The target is a KEOPS complex subunit from a Candidatus Jordarchaeia archaeon.

Target sequence: MVQIKASINIECQNQKQAEIITKSLTPDNKPLPENISIDMSFKGREVKIVVECICRIETFISTLDDILASICLTESLISLAER

Starting antibody Fv, numbered sequentially along each chain: VH: QVQLQESGPGLVKPSETLSLTCTVSGGSSSIRGYYLGWIRQPPGKGLEWIGSIYGRGRTNYNPSLKSRVTISVDTSKNQFSLKMNSMTAADTAVYYCARDERFRISFSGFPPELYFDYWGQGTLVTVSS VL: QSALTQPPSVSGAPGQRVAISCTGSSANGGSFNFVHWYQQLPRTAPKLLIYGDDDRPSGVPDRFSGSQSGTSASLVITGLQPEDEADYFCQSREFGTGYAVFGTGTKVTVL

Co-folded model of the target and the binder:
């Protein structure tokens, strides 16, 4: 078990997109293990995602992959809606 | 502009319960989606974090105070409250409510790193017989 | 929870550079825990001065900056002004619990 922290900053085109991405990253209703924290926020055009754990590296990578996949899907949907 | 205002009694007798309320107004003032905190400062001394609350009532308390502290939220009134039991002279302090600037989606587990960008002006609570 | 240690006071003349240290356990150091800084003018509420990795809220002059190395952090004030005379508090947290921890406070005196 190690302490792991990652911070992801995303600069959106405008505040509305930042809000949509942040609010669309709502997790499934599954509870997280007590040793993992996922915090998503926005301010202006910036989305900040902080993932922290006291865990194995493999668990952290899996968590991060799920978050990134959700961001990719959300960004694609925003892009389609704006076309 | 977001504004926070503490309200409650300025004088509490020993062994009684302190009850304070913070009203959040102005700007993007909704308390839903924000971490909210209570911090105190004894006269001439430093700051002590009492606890924080998020969402519909997820609380995190200073371990040294946890047994006598309750923080609650009323989103319909845009208010959150501090209740502290068994007050003593050592609890005499200025009590501040505070909120961070960022809207957050925060998941179960342990709370995120908090910092407080908006503060009330503080209310002095004196514990005296 | 242990408070973070700060010098009780520092002083400098107008225009000088002063630095305030903030030291504690490994939970307040490096990229794992940021150290945030607050300015408290006499008889007022604390005001956020530095947060995260040396970020400043709107309206805070760039003569205020923060840095972290290991389990130590510093607030640096360059071009010291009379209005900078105040108490300064660092704040971090205990990783894994989220308990906020404030520093002991430093009074800055402008000579």

Every structure and outcome here is a computed prediction, with no laboratory measurement behind it.

## Candidate 1: Phe103, Arg104 and Ser31

Heavy-chain p.Phe103Thr and p.Arg104Pro come with light-chain p.Ser31Ala. In CDR-H3, Phe103 lies against target Lys23 and Phe42, pairing backbones with the latter, while Arg104 forms a salt bridge with target Asp39. Ser31 makes a backbone hydrogen bond with target Lys5.

The binder bearing these substitutions is predicted to stick far worse than the parent sequence, which is kept. It cannot be placed reliably. Proline removes a charge and a backbone NH, plausibly disrupting this stretch, but its effect is not isolated.

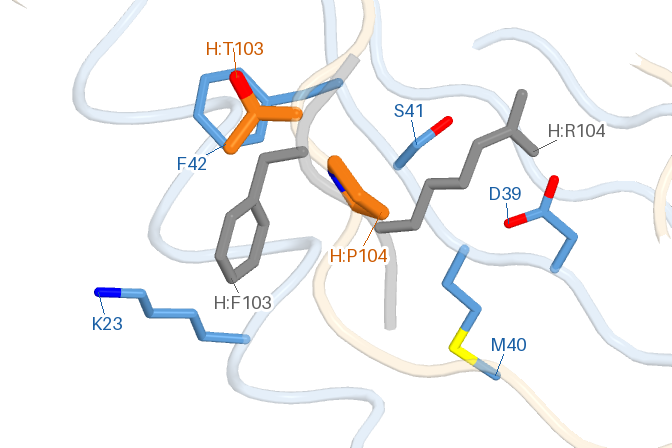
Heavy-chain p.Phe103Thr and p.Arg104Pro, with old side chains gray, new ones orange, and target residues including Lys23, Asp39 and Phe42 blue. Only one of the repeated predictions is pictured each time, with dashes for its possible hydrogen bonds; a bond that most other predictions lack is treated as absent in the text.

## Candidate 2: Phe103

Heavy-chain p.Phe103Leu replaces the ring touching target Lys23 and Phe42 with a smaller aliphatic group.

Carrying it, the binder is impaired in predicted binding, so the parent sequence stays. Leu103 keeps both packing and backbone pairing with target Phe42 but loses Lys23. That loss probably costs something in this version of the loop.

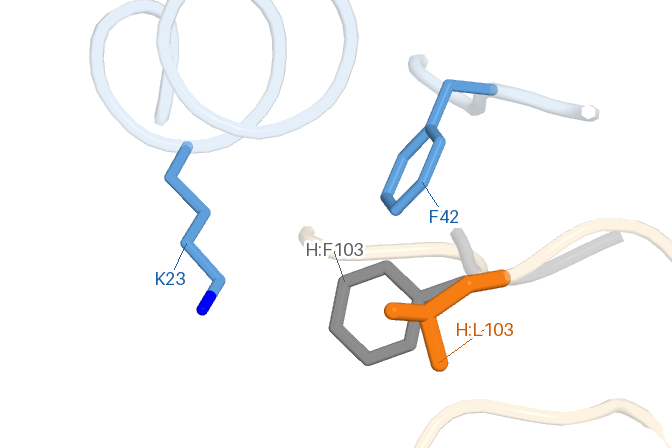
Heavy-chain p.Phe103Leu beside target Lys23 and Phe42.

## Candidate 3: Phe103 and Ile105

Heavy-chain p.Phe103Ser removes the same ring, while heavy-chain p.Ile105Leu alters a residue that touches target Thr22, Lys23 and Met40 and pairs with the Met40 backbone.

At a glance, the pair seems to hurt modelled binding, and the parent sequence stands. The pose is too uncertain to read contacts from. Serine may give up useful hydrophobic surface, though leucine could also contribute.

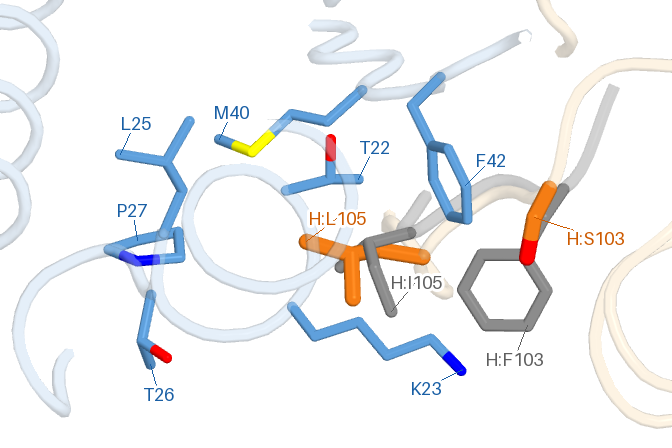
Heavy-chain p.Ile105Leu and p.Phe103Ser near target Thr22, Lys23, Met40 and Phe42.

## Candidate 4: Phe103, Phe110 and Phe32

Heavy-chain p.Phe103Met and p.Phe110Trp join light-chain p.Phe32Leu. Phe103 meets target Lys23 and Phe42, Phe110 covers target Asn35 through Ser37 and Glu52, and Phe32 lies along target Gln3 through Lys5.

With these in place, the target is predicted to be engaged about as well as by the parent sequence, which is retained. Trp110 adds contact with target Cys53 and a hydrogen bond to Glu52. However, Met103 loses target Lys23, Leu32 keeps only its backbone bond, and the pose shifts, with heavy-chain Phe107 losing target Pro27, Leu32 and its backbone bond to Ile38. Gains and losses may cancel.

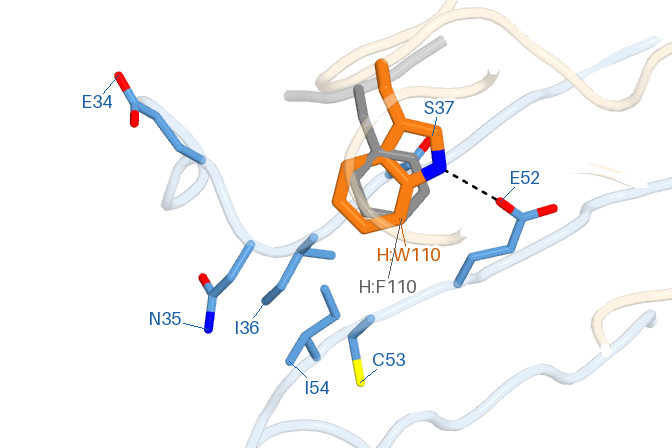
Heavy-chain p.Phe110Trp among target Asn35, Ser37, Glu52 and Cys53.

## Candidate 5: Ile105

Heavy-chain p.Ile105Tyr puts a phenol where isoleucine spans the target's helix, at Thr22 and Lys23, and its strand, at Met40.

This binder is expected to stick about as well as the parent sequence, and tyrosine is not adopted. Tyr105 lies along target Glu19, Thr22, Lys23 and Thr26, hydrogen bonding to Glu19 but leaving Met40. Heavy-chain Phe103 and Phe107 also lose some packing. An aromatic ring apparently fits, with losses nearby perhaps offsetting its gains.

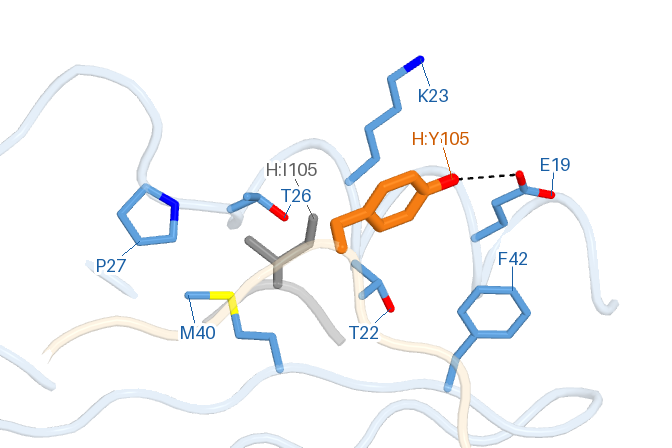
Heavy-chain p.Ile105Tyr with target Glu19, Thr22, Lys23 and Thr26.

## Candidate 6: Pro111 and Phe95

Heavy-chain p.Pro111Phe accompanies light-chain p.Phe95Ile. Pro111 only grazes target Ser37, whereas Phe95, in CDR-L3, rests on target Gln3, Glu52 and Ile54.

Carrying both, the binder is severely impaired in computed binding relative to the parent sequence, and both are dropped. No dependable pose emerges. Losing the proline's constraint on the loop, the ring's broad packing surface, or both could be responsible.

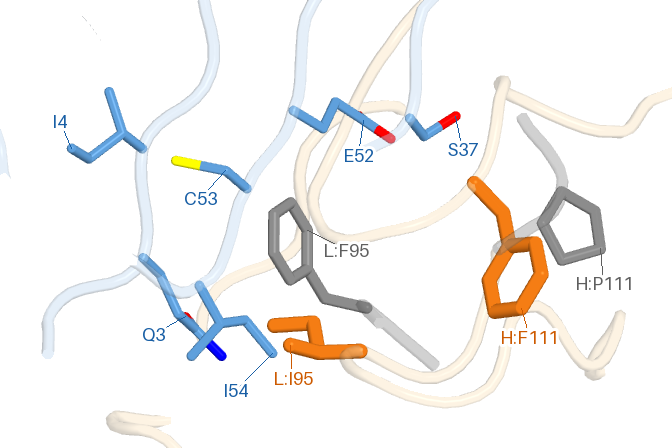
Light-chain p.Phe95Ile and heavy-chain p.Pro111Phe, laid onto the parent sequence's pose near target Gln3, Ser37, Glu52 and Ile54.

## Candidate 7: Phe103, Ile105 and Gly96

Heavy-chain p.Phe103Val and p.Ile105Phe come with light-chain p.Gly96Leu. The old heavy-chain pair covers target Thr22, Lys23, Met40 and Phe42, while Gly96 just brushes target Ile54.

On a quick look, this set seems to help predicted binding, and it becomes the parent sequence. Val103 preserves packing and backbone pairing with target Phe42. Phe105 gives up target Met40 but reaches Phe42 alongside Thr22 and Lys23, and Leu96 remains marginal. Heavy-chain Arg102 gains contacts with target Glu46 and Lys48, while heavy-chain Phe107 disengages. A small residue at 103 may complement a ring at 105, though no single substitution can be credited.

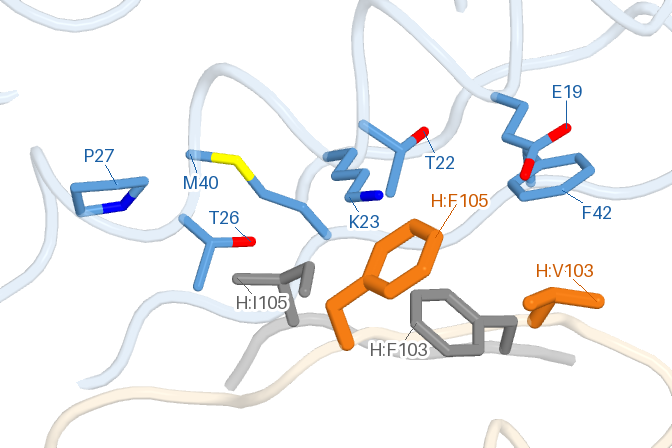
Heavy-chain p.Ile105Phe and p.Phe103Val beside target Thr22, Lys23 and Phe42.

## Candidate 8: Gly109, Phe110 and Arg93

Heavy-chain p.Gly109Pro and p.Phe110Leu are combined with light-chain p.Arg93Met. Gly109 skims the target around Leu32 and Ile36, Phe110 covers target Asn35 through Ser37 and Glu52, and Arg93 forms a salt bridge with that glutamate.

With these in place, modelled engagement is far worse than for the parent sequence, which stays. The binder's placement is uncertain. Methionine cannot form the salt bridge, proline may distort the turn and leucine offers less surface, but these possibilities cannot be separated.

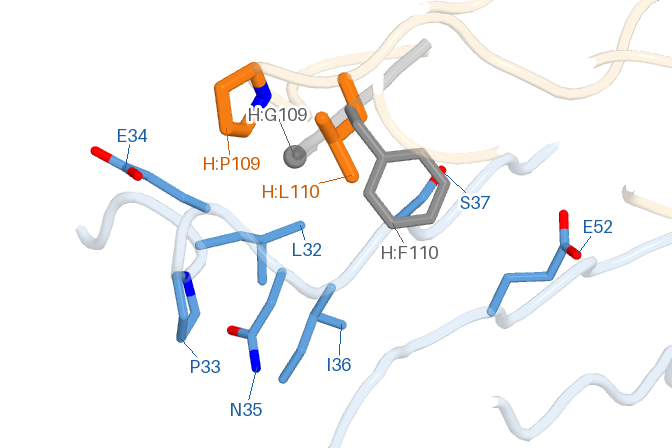
Heavy-chain p.Phe110Leu and p.Gly109Pro near target Leu32, Ile36, Ser37 and Glu52.

## Candidate 9: Phe105, Phe95 and Leu96

Heavy-chain p.Phe105Trp joins light-chain p.Phe95Asn and p.Leu96Val. Phe105 contacts target Thr22, Lys23 and Phe42, and Phe95 contacts target Gln3 and Ile54, which Leu96 scarcely reaches.

The resulting binder is predicted to stick far worse than the parent sequence and is set aside. Trp105 trades target Lys23 and Phe42 for Thr26 and a backbone bond with Met40. Val96 settles against target Ile54, but Asn95 makes no lasting contact. Lost aromatic packing at either site could explain the drop.

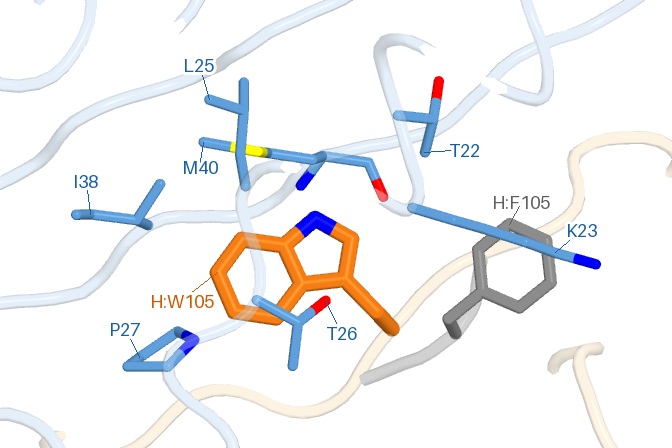
Heavy-chain p.Phe105Trp with target Thr22, Lys23, Thr26 and Met40.

## Candidate 10: Arg93

Light-chain p.Arg93Lys keeps the positive charge that pairs with target Glu52, on a more compact group.

Carrying lysine, the binder is improved in predicted binding and becomes the parent sequence. The salt bridge survives. Light-chain Phe95 gains target Glu52 and Cys53, and light-chain Leu96 gains target Asn35, while heavy-chain Phe110 loses its packing along target Asn35 through Ser37. Lysine probably lets CDR-L3 seat more closely while still satisfying the acid.

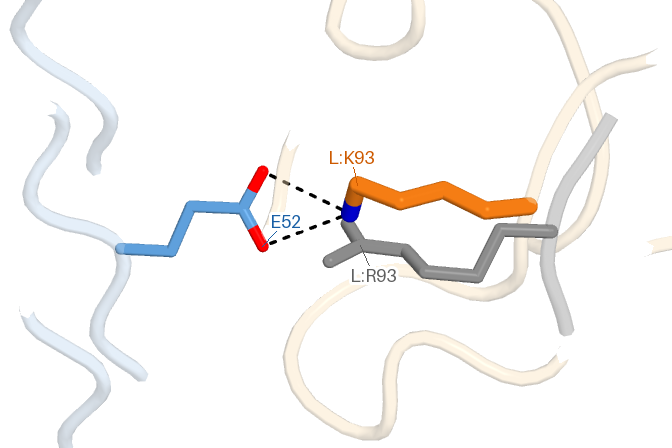
Light-chain p.Arg93Lys opposite target Glu52.

## Candidate 11: Phe107 and Tyr115

Heavy-chain p.Phe107Leu and p.Tyr115Val shrink two CDR-H3 aromatics, neither of which consistently touches the target in the parent sequence.

At first pass, the pair seems to help computed binding, and both are carried forward. Neither new residue holds a target contact either. Elsewhere, heavy-chain Asp117 gains a salt bridge with target Lys43, and light-chain Phe95 reaches target Ile4. The effect may be indirect, through loop shape, since local contacts do not explain it.

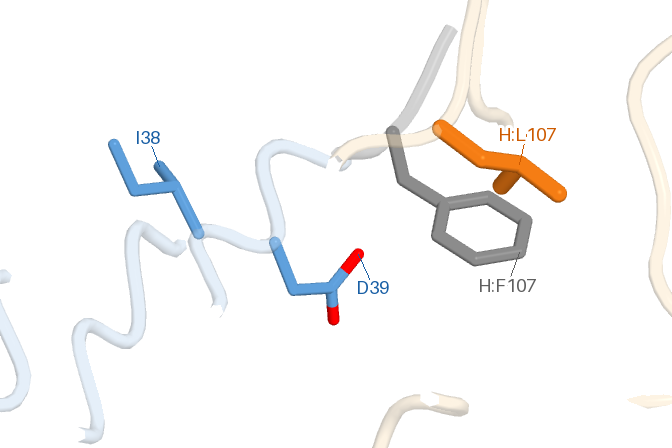
Heavy-chain p.Phe107Leu near target Ile38 and Asp39.

## Candidate 12: Asn33

Light-chain p.Asn33Leu removes a CDR-L1 amide that hydrogen bonds to target Lys5.

With leucine in place, the target is expected to be engaged about as well as by the parent sequence, so asparagine stays. Leu33 leans against target Lys5, as light-chain Phe95 now does too. Nonpolar contact with the lysine's long side chain may compensate for the missing bond.

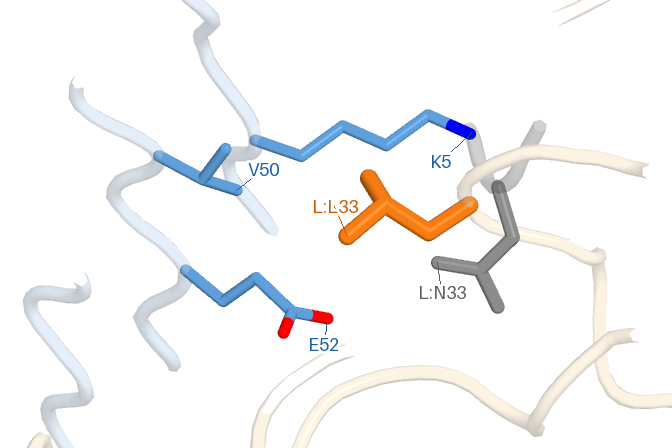
Light-chain p.Asn33Leu with target Lys5, Val50 and Glu52.

## Candidate 13: Arg102 and Asn33

Heavy-chain p.Arg102Asn accompanies light-chain p.Asn33Gln. Arg102 stretches across target Ser41, Phe42, Lys43 and Lys48, hydrogen bonds to Ser41 and the Glu46 backbone, and pairs with the Glu46 carboxylate. Asn33 bonds to target Lys5.

The binder bearing both is predicted to stick far worse, leaving the parent sequence unchanged. There is no trustworthy pose to inspect. Short, neutral asparagine seems unlikely to reproduce the arginine's network, although glutamine may share the blame.

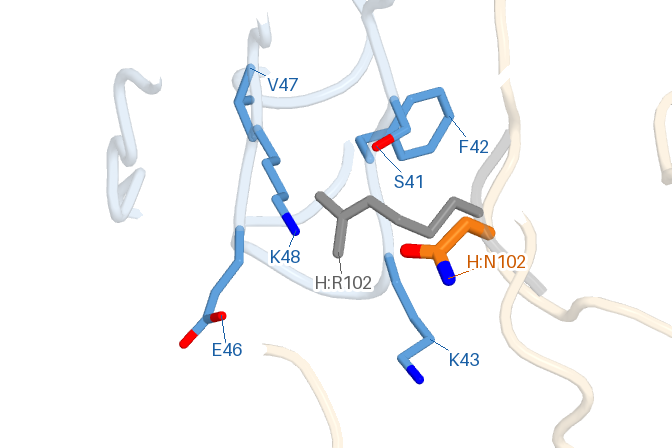
Heavy-chain p.Arg102Asn among target Ser41, Lys43, Glu46 and Lys48.

## Candidate 14: Arg102 and Phe105

Heavy-chain p.Arg102Lys keeps the charge facing target Glu46, while heavy-chain p.Phe105Ile removes the ring now touching target Glu19, Thr22, Lys23 and Phe42.

Carrying these, the binder is greatly impaired in modelled binding against the parent sequence, which is kept. Lys102 loses the arginine's network and sits near the like charge of target Lys48. Ile105 regains backbone pairing with target Met40 but misses Glu19 and Phe42, and salt bridges to target Lys5 and Lys43 disappear elsewhere. Charge alone may be insufficient at 102, though the substitution at 105 confounds that reading.

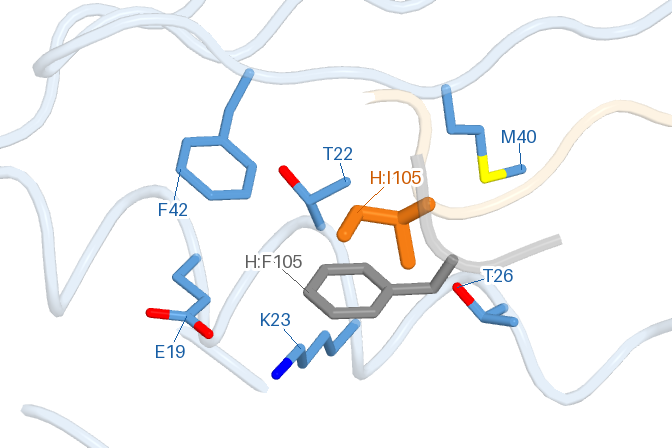
Heavy-chain p.Phe105Ile beside target Thr22, Lys23, Met40 and Phe42.

## Candidate 15: Val103 and Leu96

Heavy-chain p.Val103Phe comes with light-chain p.Leu96Glu. Val103 pairs with target Phe42. Leu96 by now nestles among target Asn35, Ile36, Glu52 and Ile54, with a backbone hydrogen bond to Glu52.

In brief, the pair seems to hurt predicted binding, and the parent sequence holds. Phe103 makes the same contacts as valine, whereas Glu96 only skirts target Ile54. A carboxylate probably suits this partly hydrophobic patch beside target Glu52 poorly, though it is not tested alone.

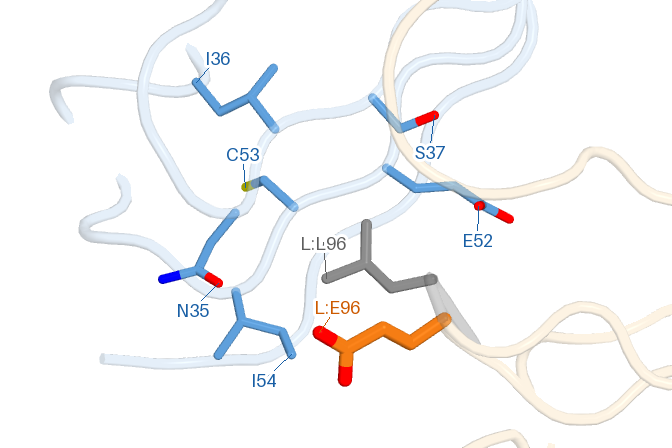
Light-chain p.Leu96Glu near target Asn35, Ile36, Glu52 and Ile54.

## What the predictions favor

Candidate 11 is the best overall, with a confidently modelled interface and far better predicted binding than the start. It carries heavy-chain p.Phe103Val, p.Ile105Phe, p.Phe107Leu and p.Tyr115Val, plus light-chain p.Arg93Lys and p.Gly96Leu.

Its sequence: VH: QVQLQESGPGLVKPSETLSLTCTVSGGSSSIRGYYLGWIRQPPGKGLEWIGSIYGRGRTNYNPSLKSRVTISVDTSKNQFSLKMNSMTAADTAVYYCARDERVRFSLSGFPPELVFDYWGQGTLVTVSS VL: QSALTQPPSVSGAPGQRVAISCTGSSANGGSFNFVHWYQQLPRTAPKLLIYGDDDRPSGVPDRFSGSQSGTSASLVITGLQPEDEADYFCQSKEFLTGYAVFGTGTKVTVL

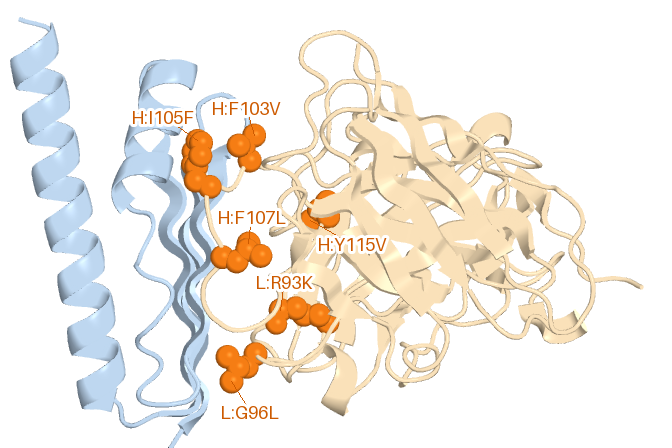
The whole final complex, with the target pale blue, the binder pale orange and side chains that differ from the start as orange spheres.

The predictions favor a CDR-H3 that follows the target strand from Ser37 to Lys43. On the heavy chain, that means arginine at 102 for the network around target Ser41 and Glu46, and a hydrophobic residue at 103 that preserves backbone pairing with target Phe42. Valine serves there alongside phenylalanine at 105, which links the target's helix to Phe42. Heavy-chain Arg104, Glu113 and Asp117 supply opposite charges to target Asp39, Lys5 and Lys43, respectively, and positions 107 and 115 need no ring.

On the light chain, they favor lysine over arginine at 93 against target Glu52, with phenylalanine at 95 and leucine at 96 covering the surrounding surface. Position 33 accepts either asparagine or leucine against target Lys5.

They argue against replacing heavy-chain Arg102 or light-chain Phe95, neutralizing light-chain 93, making heavy-chain 103 small and polar, putting an acid at light-chain 96, and adding or removing prolines in CDR-H3. Each of these cautions comes from combined substitutions, so it is less secure than the preference for light-chain Lys93, which is tested alone.